Designing a nanobody against Thiamine S protein

The target is Thiamine S protein from Methanofollis, possibly a single domain: MECTLHFPREGVTLTYTGAAGDTWETALLSLGVNPDTVIVFANGVPVPQDDEIKIDEAEIISTCSRG

The starting nanobody, numbered sequentially rather than by an antibody scheme: EVQLVESGGGLVQPGGSLRLSCAASGRSFSSYNDAWYRQAPGKGRELVAGILINGGLIYADSVKGRFTISRDNAKNTLYLQMNSLRPEDTAVYYCAALDPGIASILYGDDDADYYWGQGTLVTVSS

Predicted starting complex, target first:
């Protein structure tokens, strides 16, 4: 499965390629992003990170300036 | 030890295309997050595109849709296909191999063990 992830604050867009059934948290962890530092928005609405990725585009909004 | 050698830079007209190559020796690109950065004169280095160790692709918003990063693991070579070039793309382009984890690419954490090439100049001018 593939999902386009936008990081507007960083000015970066990436494609996540994962397995069916992957959650947002799984994707974030595989990318080395600390899940506690971001909020996932799907179709403009925040989603729980333990939800399965079933869409092809989302925004990842950092909630912490610098780690 | 990884050594990286970029090639393919040059002078091109606006709207033109170039393909940059980065040959790696020592270790496989597949063991790192790989990226292209660029630095225009008098400016800081900025991320252009990356391939994560898991195959994920990232692009700076300013180049998305125009540039394509790719990797040929059999040749241990990283590529950047640059289309629809603009004068603001003028810069020295650097190939990099970075520790795993997108944090080293996105957040610019302190001196991770980055492996850098010496750079290849791309000039976009009419």
């Amino acid at each position: 499965m593939e999902c386009t992830l936008h990081f507007p604050r960083e000015g970066v867009t990436l494609t996540y390629t994962g397995a069916a059934g992957d959650t947002w948290e799984t994707a974030l962890l595989s990318l080395g992003v600390n899940p506690d530092t971001v909020i996932v928005f799907a179709n403009g609405v925040p989603v729980p990170q333990d939800d399965e990725i079933k869409i092809d585009e989302a925004e990842i909004i950092s909630t912490c300036s610098r780690g | 030890e990884v050594q990286l050698v970029e090639s393919g830079g040059g002078l091109v007209q606006p709207g033109g295309s170039l393909r940059l190559s980065c040959a790696a020796s020592g270790r496989s690109f597949s063991s790192y997050n790989d990226a292209w950065y660029r630095q225009a004169p008098g400016k800081g280095r900025e991320l252009v595109a990356g391939i994560l160790i898991n195959g994920g692709l990232i692009y700076a918003d300013s180049v998305k849709g125009r540039f394509t990063i790719s990797r040929d693991n059999a040749k241990n070579t990283l590529y950047l296909q640059m289309n629809s070039l603009r004068p603001e793309d003028t810069a020295v382009y650097y190939c990099a191999a970075l520790d795993p984890g997108i944090a080293s690419i996105l957040y610019g954490d302190d001196d991770a063990d980055y492996y850098w090439g010496q750079g290849t100049l791309v000039t976009v001018s009419s």

All structures and outcomes here are predictions, with no measured affinities behind them.

1. Q: The starting binder has no reliably modelled position on the target. What happens with methionine in place of its Asn54 and arginine in place of Ile58, both in CDR2?
A: Predicted affinity decreases, and the start remains the baseline. There are no dependable contacts to explain why.

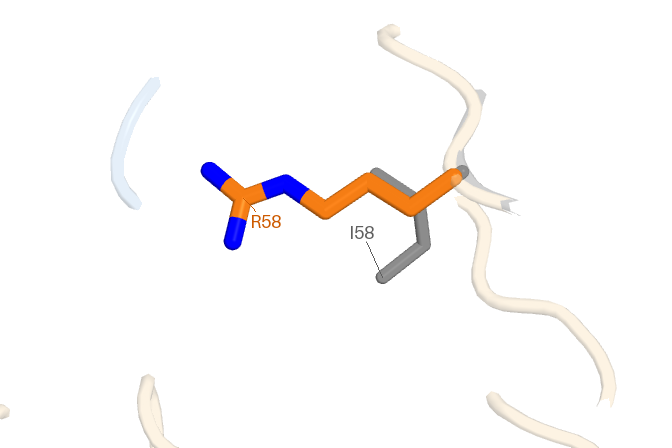
Arginine in place of binder Ile58, with the old binder overlaid on the new pose; close-ups show old side chains gray, new ones orange and any target residues blue. Throughout, dashed lines are the polar contacts of just the one model drawn; only those that persist from model to model count as bonds in the text.

2. Q: What about lysines in place of Leu106 and Tyr107, in the binder's CDR3?
A: This is expected to be a weaker binder. Two added positive charges may be unwelcome, but its placement remains uncertain.

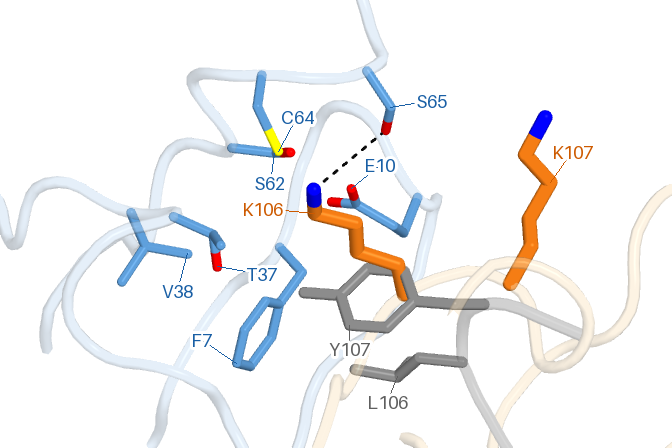
Lysines in place of binder Leu106 and Tyr107, with target Phe7, Glu10 and Val38.

3. Q: How does the binder fare with glutamate in place of Ile58 and asparagine in place of Tyr107?
A: It is less likely to bind, by the model. No trustworthy pose emerges to suggest a reason.

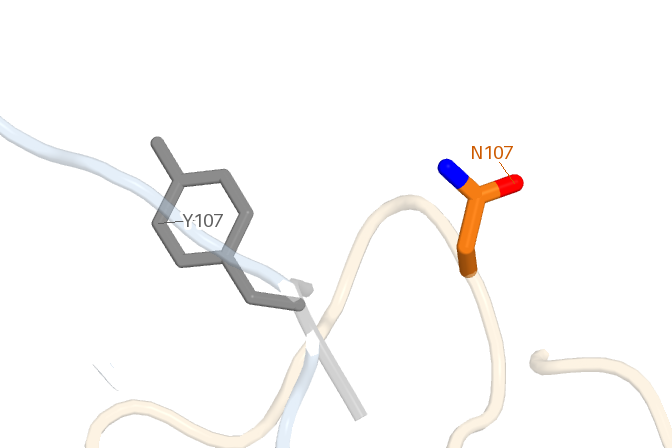
Asparagine in place of binder Tyr107, with the old binder overlaid on the new pose.

4. Q: What follows from isoleucine in place of binder Leu57 and threonine in place of Ile58?
A: The pair is predicted to diminish binding. The contacts are again too uncertain to interpret.

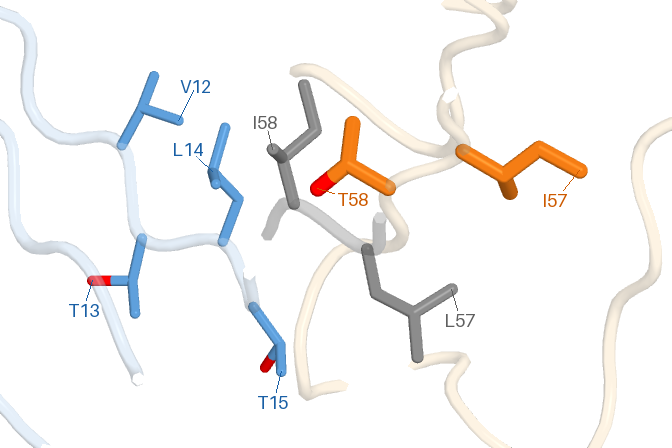
Isoleucine and threonine in place of binder Leu57 and Ile58, with target Val12 through Thr15.

5. Q: What about glycine in place of Pro100 and tyrosine in place of Ala103, in the binder's CDR3?
A: Predicted affinity increases, and this becomes the baseline. A definite pose appears, with Tyr103 against target Phe7, Val33 and Val38. The ring plausibly covers this hydrophobic patch, while Gly100, lacking a stable contact, may let the loop adjust.

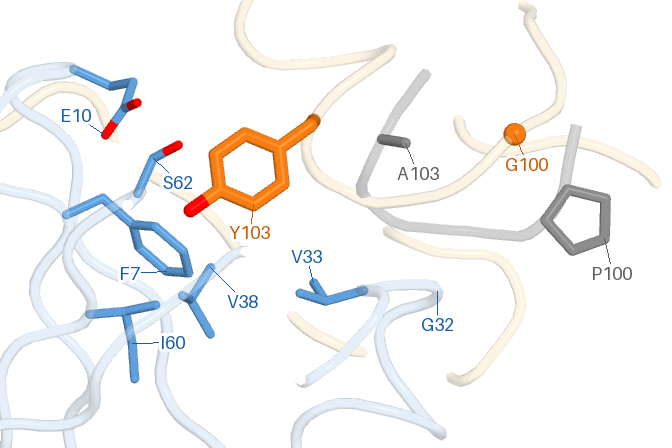
Glycine and tyrosine in place of binder Pro100 and Ala103, with target Phe7, Val33 and Val38.

6. Q: Binder Gly56 grazes target Leu14, while binder Ile102 rests on target Leu31, their backbones hydrogen-bonded. What do serine in place of Gly56 and histidine in place of Ile102 do?
A: The modelled interaction gets weaker. The binder shifts, Ser56 finds no lasting partner, and His102 makes a backbone hydrogen bond to target Asn34. Binder Tyr103 leaves target Phe7 and Val33, suggesting that the more polar histidine unsettles the loop's packing.

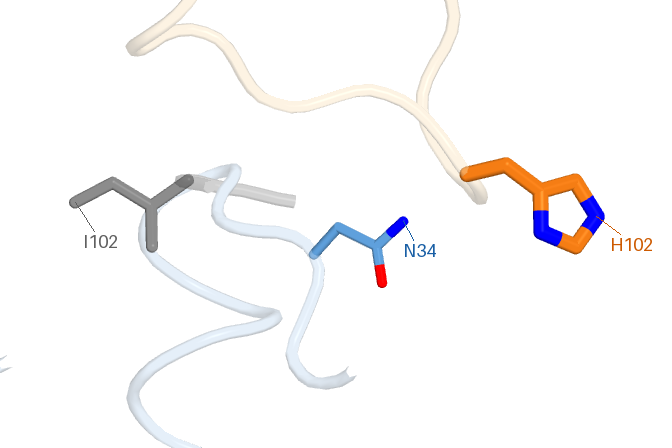
Histidine in place of binder Ile102, with target Asn34 and the old binder overlaid on the new pose.

7. Q: Binder Ile58 lies against target Val12 and Leu14. What if alanine in place of Ile58 accompanies serine in place of Gly56?
A: This is predicted to boost binding, and both changes carry forward. Both new residues touch target Leu14, as binder Ile102 now does. Binder Leu47 reaches target Val12, and binder Asn54 hydrogen-bonds to target Ser30. The pair may allow a closer overall fit.

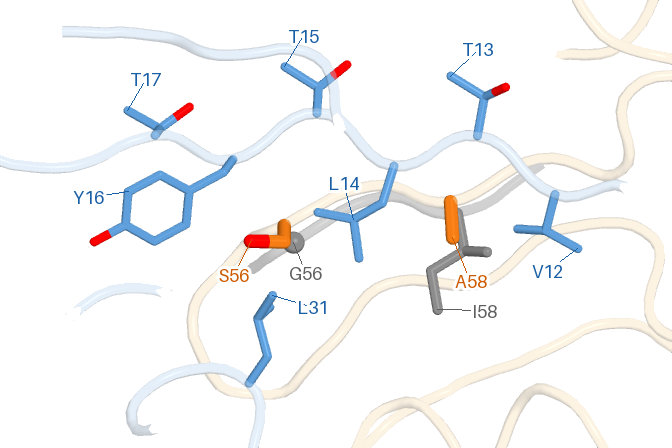
Serine and alanine in place of binder Gly56 and Ile58, with target Val12 through Thr17 and Leu31.

8. Q: Binder Leu52 touches target Leu14, and binder Leu106 meets target Phe7, Glu10 and Val12. What comes of histidine in place of Leu52 and isoleucine in place of Leu106?
A: Predicted affinity decreases sharply. Ile106 keeps the same partners, but His52 moves to target Leu31, and binder Asn54 loses its bonds to target Ser30. Poorer hydrophobic cover of target Leu14 may contribute.

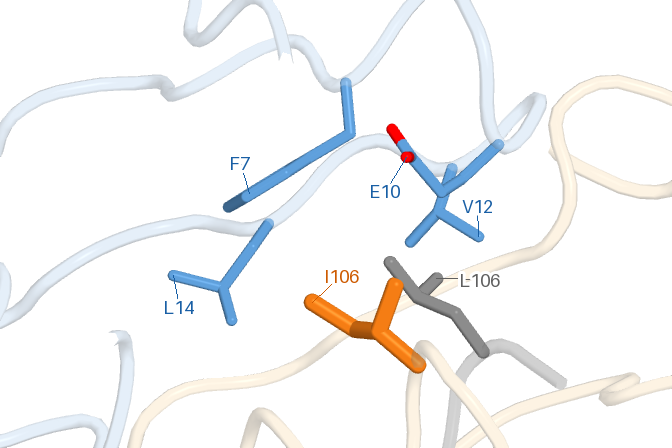
Isoleucine in place of binder Leu106, with target Phe7, Glu10, Val12 and Leu14.

9. Q: Binder Ser56 contacts target Leu14, and binder Tyr103 covers target Phe7, Val33, Val38 and Ser62. What happens with glycine in place of each?
A: The modelled interaction gets much weaker. Gly56 only brushes target Thr15, and Gly103 forms a backbone hydrogen bond with target Leu31. Binder Tyr107 reaches target Val33, but probably cannot make up for the missing ring and looser CDR2 contacts.

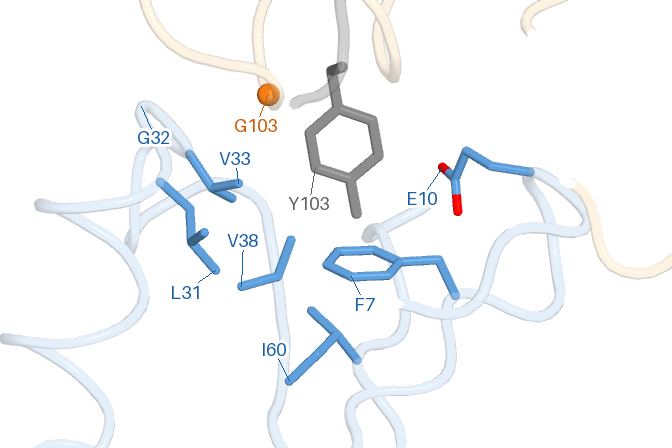
Glycine in place of binder Tyr103, with target Phe7, Leu31, Val33 and Val38.

10. Q: Binder Leu52 sits on target Leu14, and binder Tyr107 touches and hydrogen-bonds to target Glu10. What about phenylalanine in place of Leu52 and serine in place of Tyr107?
A: A weaker binder is expected. Phe52 still meets target Leu14, but serine seems too short to reach target Glu10. Binder Asn54 also lets go of target Ser30.

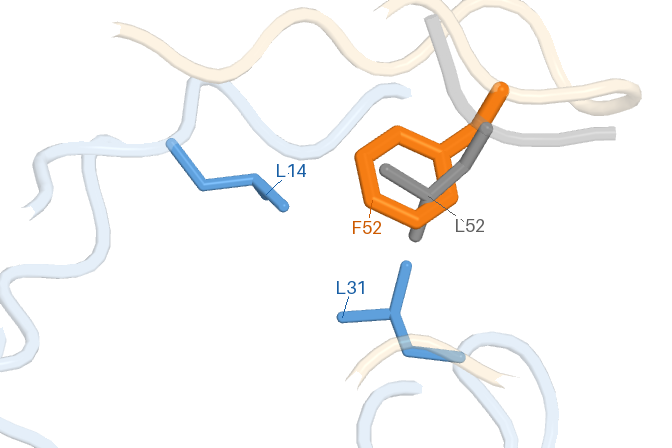
Phenylalanine in place of binder Leu52, with target Leu14 and Leu31.

11. Q: Binder Ile102 nestles among target Phe7, Leu14 and Leu31, and binder Tyr107 holds target Glu10. What do tryptophan in place of Ile102 and lysine in place of Tyr107 do?
A: They are predicted to diminish binding greatly. Trp102 keeps the backbone bond to target Leu31 but trades target Phe7 for Val12, perhaps because of its bulk. Lys107 makes no stable contact, although its charge complements target Glu10.

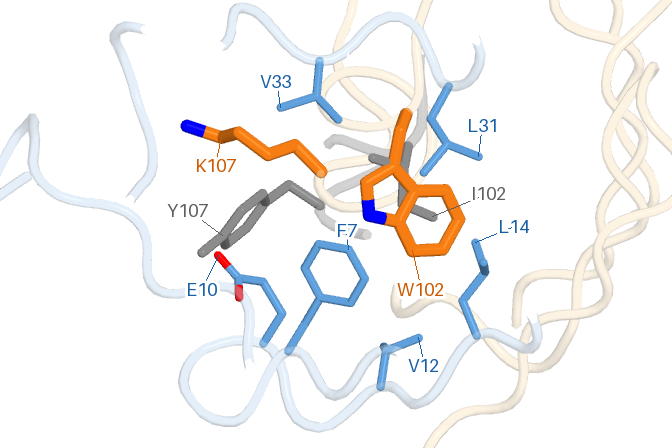
Tryptophan and lysine in place of binder Ile102 and Tyr107, with target Phe7, Glu10, Val12 and Leu31.

12. Q: Binder Leu57 pairs backbones with target Thr15, and binder Ala58 touches target Leu14. What follows from serine in place of Leu57 and isoleucine in place of Ala58?
A: Predicted affinity decreases. The backbone bond survives and Ile58 adds target Val12, but binder Leu47 and Leu52 lose target Val12 and Leu14, respectively. CDR2 may sit less snugly.

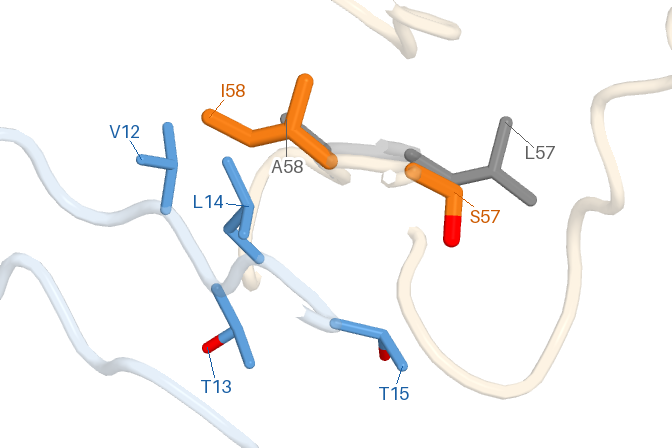
Serine and isoleucine in place of binder Leu57 and Ala58, with target Val12 through Thr15.

13. Q: Binder Ile102 and Tyr107 face the target's Leu31 patch and Glu10, respectively. What about lysine in place of Ile102 and glycine in place of Tyr107?
A: The model finds binding less likely. Neither new residue holds the target, and binder Leu52 and Ser56 come off target Leu14. Lysine's charge probably suits the oily patch poorly, while glycine has no side chain to offer.

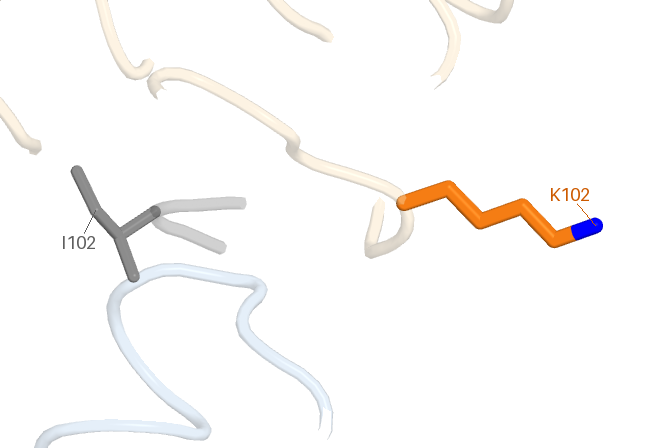
Lysine in place of binder Ile102, with the old binder overlaid on the new pose.

14. Q: Binder Ser56 meets target Leu14, and binder Leu106 spans target Phe7, Glu10 and Val12. What comes of glycine in place of Ser56 and valine in place of Leu106?
A: This is expected to be a much weaker binder. The pose moves, leaving Gly56 skimming target Thr17 and Val106 skimming target Glu10. Binder Ile102 loses target Phe7 and Leu14. Valine may be too short, though the loss of serine could also matter.

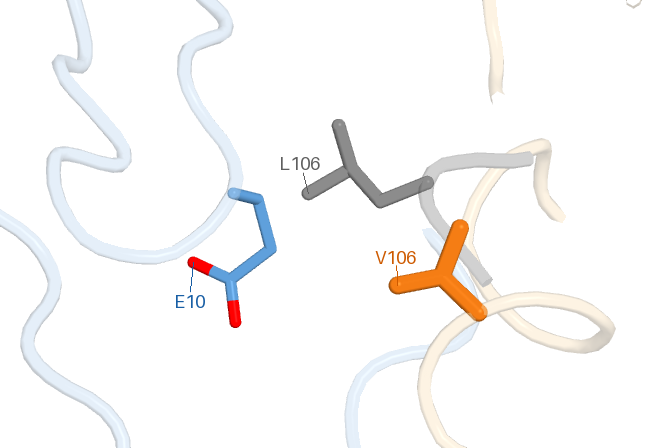
Valine in place of binder Leu106, with target Glu10 and the old binder overlaid on the new pose.

15. Q: Binder Tyr59 and Ile102 share backbone hydrogen bonds with target Thr13 and Leu31, respectively. What happens with asparagine in place of Tyr59 and tyrosine in place of Ile102?
A: Predicted affinity decreases steeply. Asn59 retains its bond, but Tyr102 loses both bond and hydrophobic packing, merely brushing target Gly32. The ring probably fits poorly in isoleucine's space.

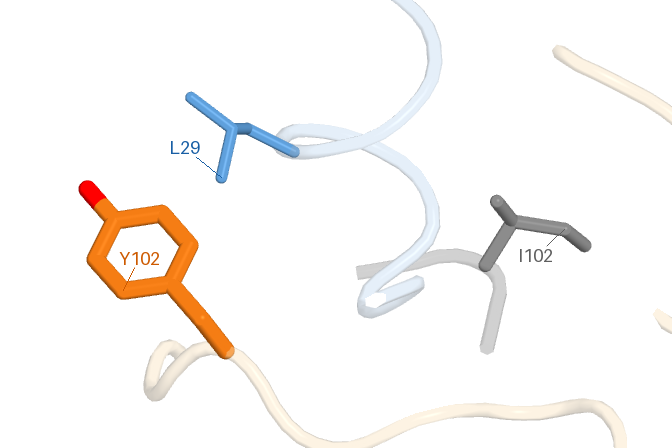
Tyrosine in place of binder Ile102, with target Leu29 and the old binder overlaid on the new pose.

16. Q: Binder Leu52 and Ala58 both touch target Leu14. What about tyrosine in place of Leu52 and isoleucine in place of Ala58?
A: The modelled interaction gets stronger, giving a new baseline. Tyr52 spans target Leu14 and Leu31 and hydrogen-bonds to the latter's backbone, while Ile58 covers target Val12 and Leu14. Binder Ser56 and Ser104 gain bonds to the backbones of target Thr17 and Leu31, respectively, though binder Asn54 loses its bonds to target Ser30. Tyrosine's hydroxyl may supply what phenylalanine lacked, but neither change is tested alone.

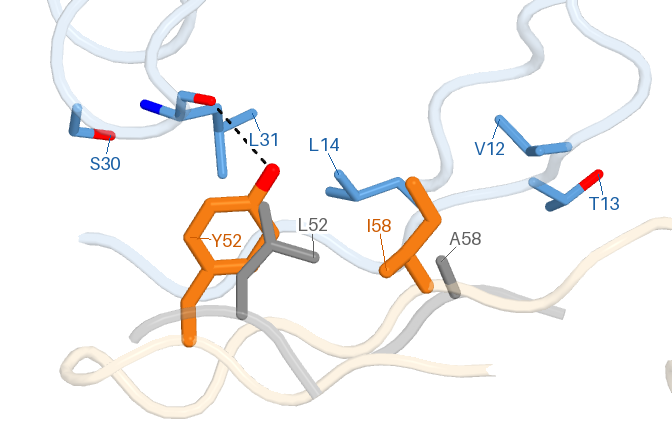
Tyrosine and isoleucine in place of binder Leu52 and Ala58, with target Val12, Leu14 and Leu31.

17. Q: Binder Asp34, in CDR1, has no lasting contact, and binder Asn54 grazes target Tyr16, Thr17 and Ser30. What do histidine in place of Asp34 and glycine in place of Asn54 do?
A: They are predicted to diminish binding. His34 has no stable partner either, and Gly54 just reaches target Thr17. Binder Ser104 loses target Leu31 and Gly32, and binder Leu106 loses target Phe7. The local contacts do not explain these CDR3 losses.

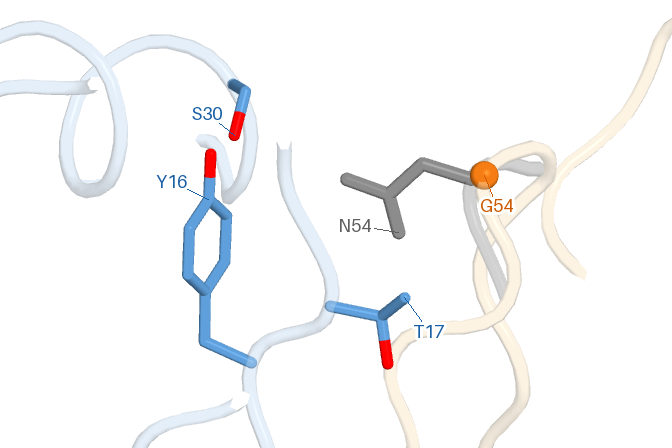
Glycine in place of binder Asn54, with target Tyr16, Thr17 and Ser30.

The best design comes from step 16 and is expected to be a far stronger binder than the start. It carries Tyr52, Ser56, Gly100 and Tyr103, with the original Ile58 restored: EVQLVESGGGLVQPGGSLRLSCAASGRSFSSYNDAWYRQAPGKGRELVAGIYINGSLIYADSVKGRFTISRDNAKNTLYLQMNSLRPEDTAVYYCAALDGGIYSILYGDDDADYYWGQGTLVTVSS

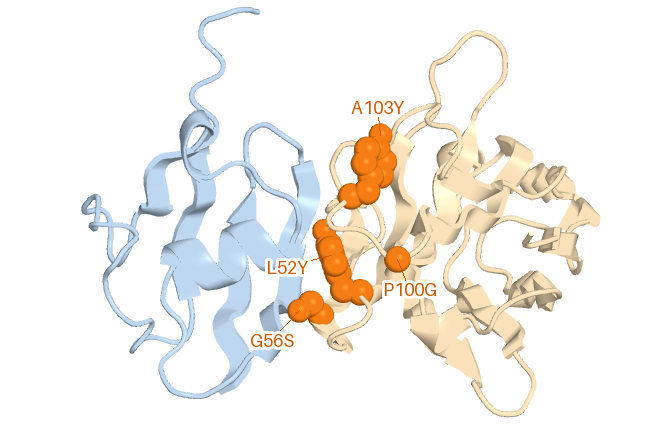
The final complex, with the target pale blue, the binder pale orange and side chains that differ from the start as orange spheres.

The predictions favor a binder that pairs backbones with the target's strand, through binder Leu57, Tyr59 and Asp61 opposite target Thr15, Thr13 and Gly11. Framework residues Asp61 and Lys64 also contact target Thr13. Alongside, they favor hydrophobic cover of target Phe7, Val12, Leu14 and Leu31, supplied by tyrosine at binder position 52, leucine at 106 and isoleucine at 58, where alanine also serves in another combination. Small serines at binder positions 56 and 104 add hydrogen bonds to the target backbone.

The steps also favor keeping binder Ile102, Tyr103 and Tyr107, although these are not among the final design's main contacts. They argue against charged or aromatic side chains at 102, glycine at 103, a shorter side chain at 106, and small residues or lysine at 107. Because changes come in pairs, each single-position preference remains an inference.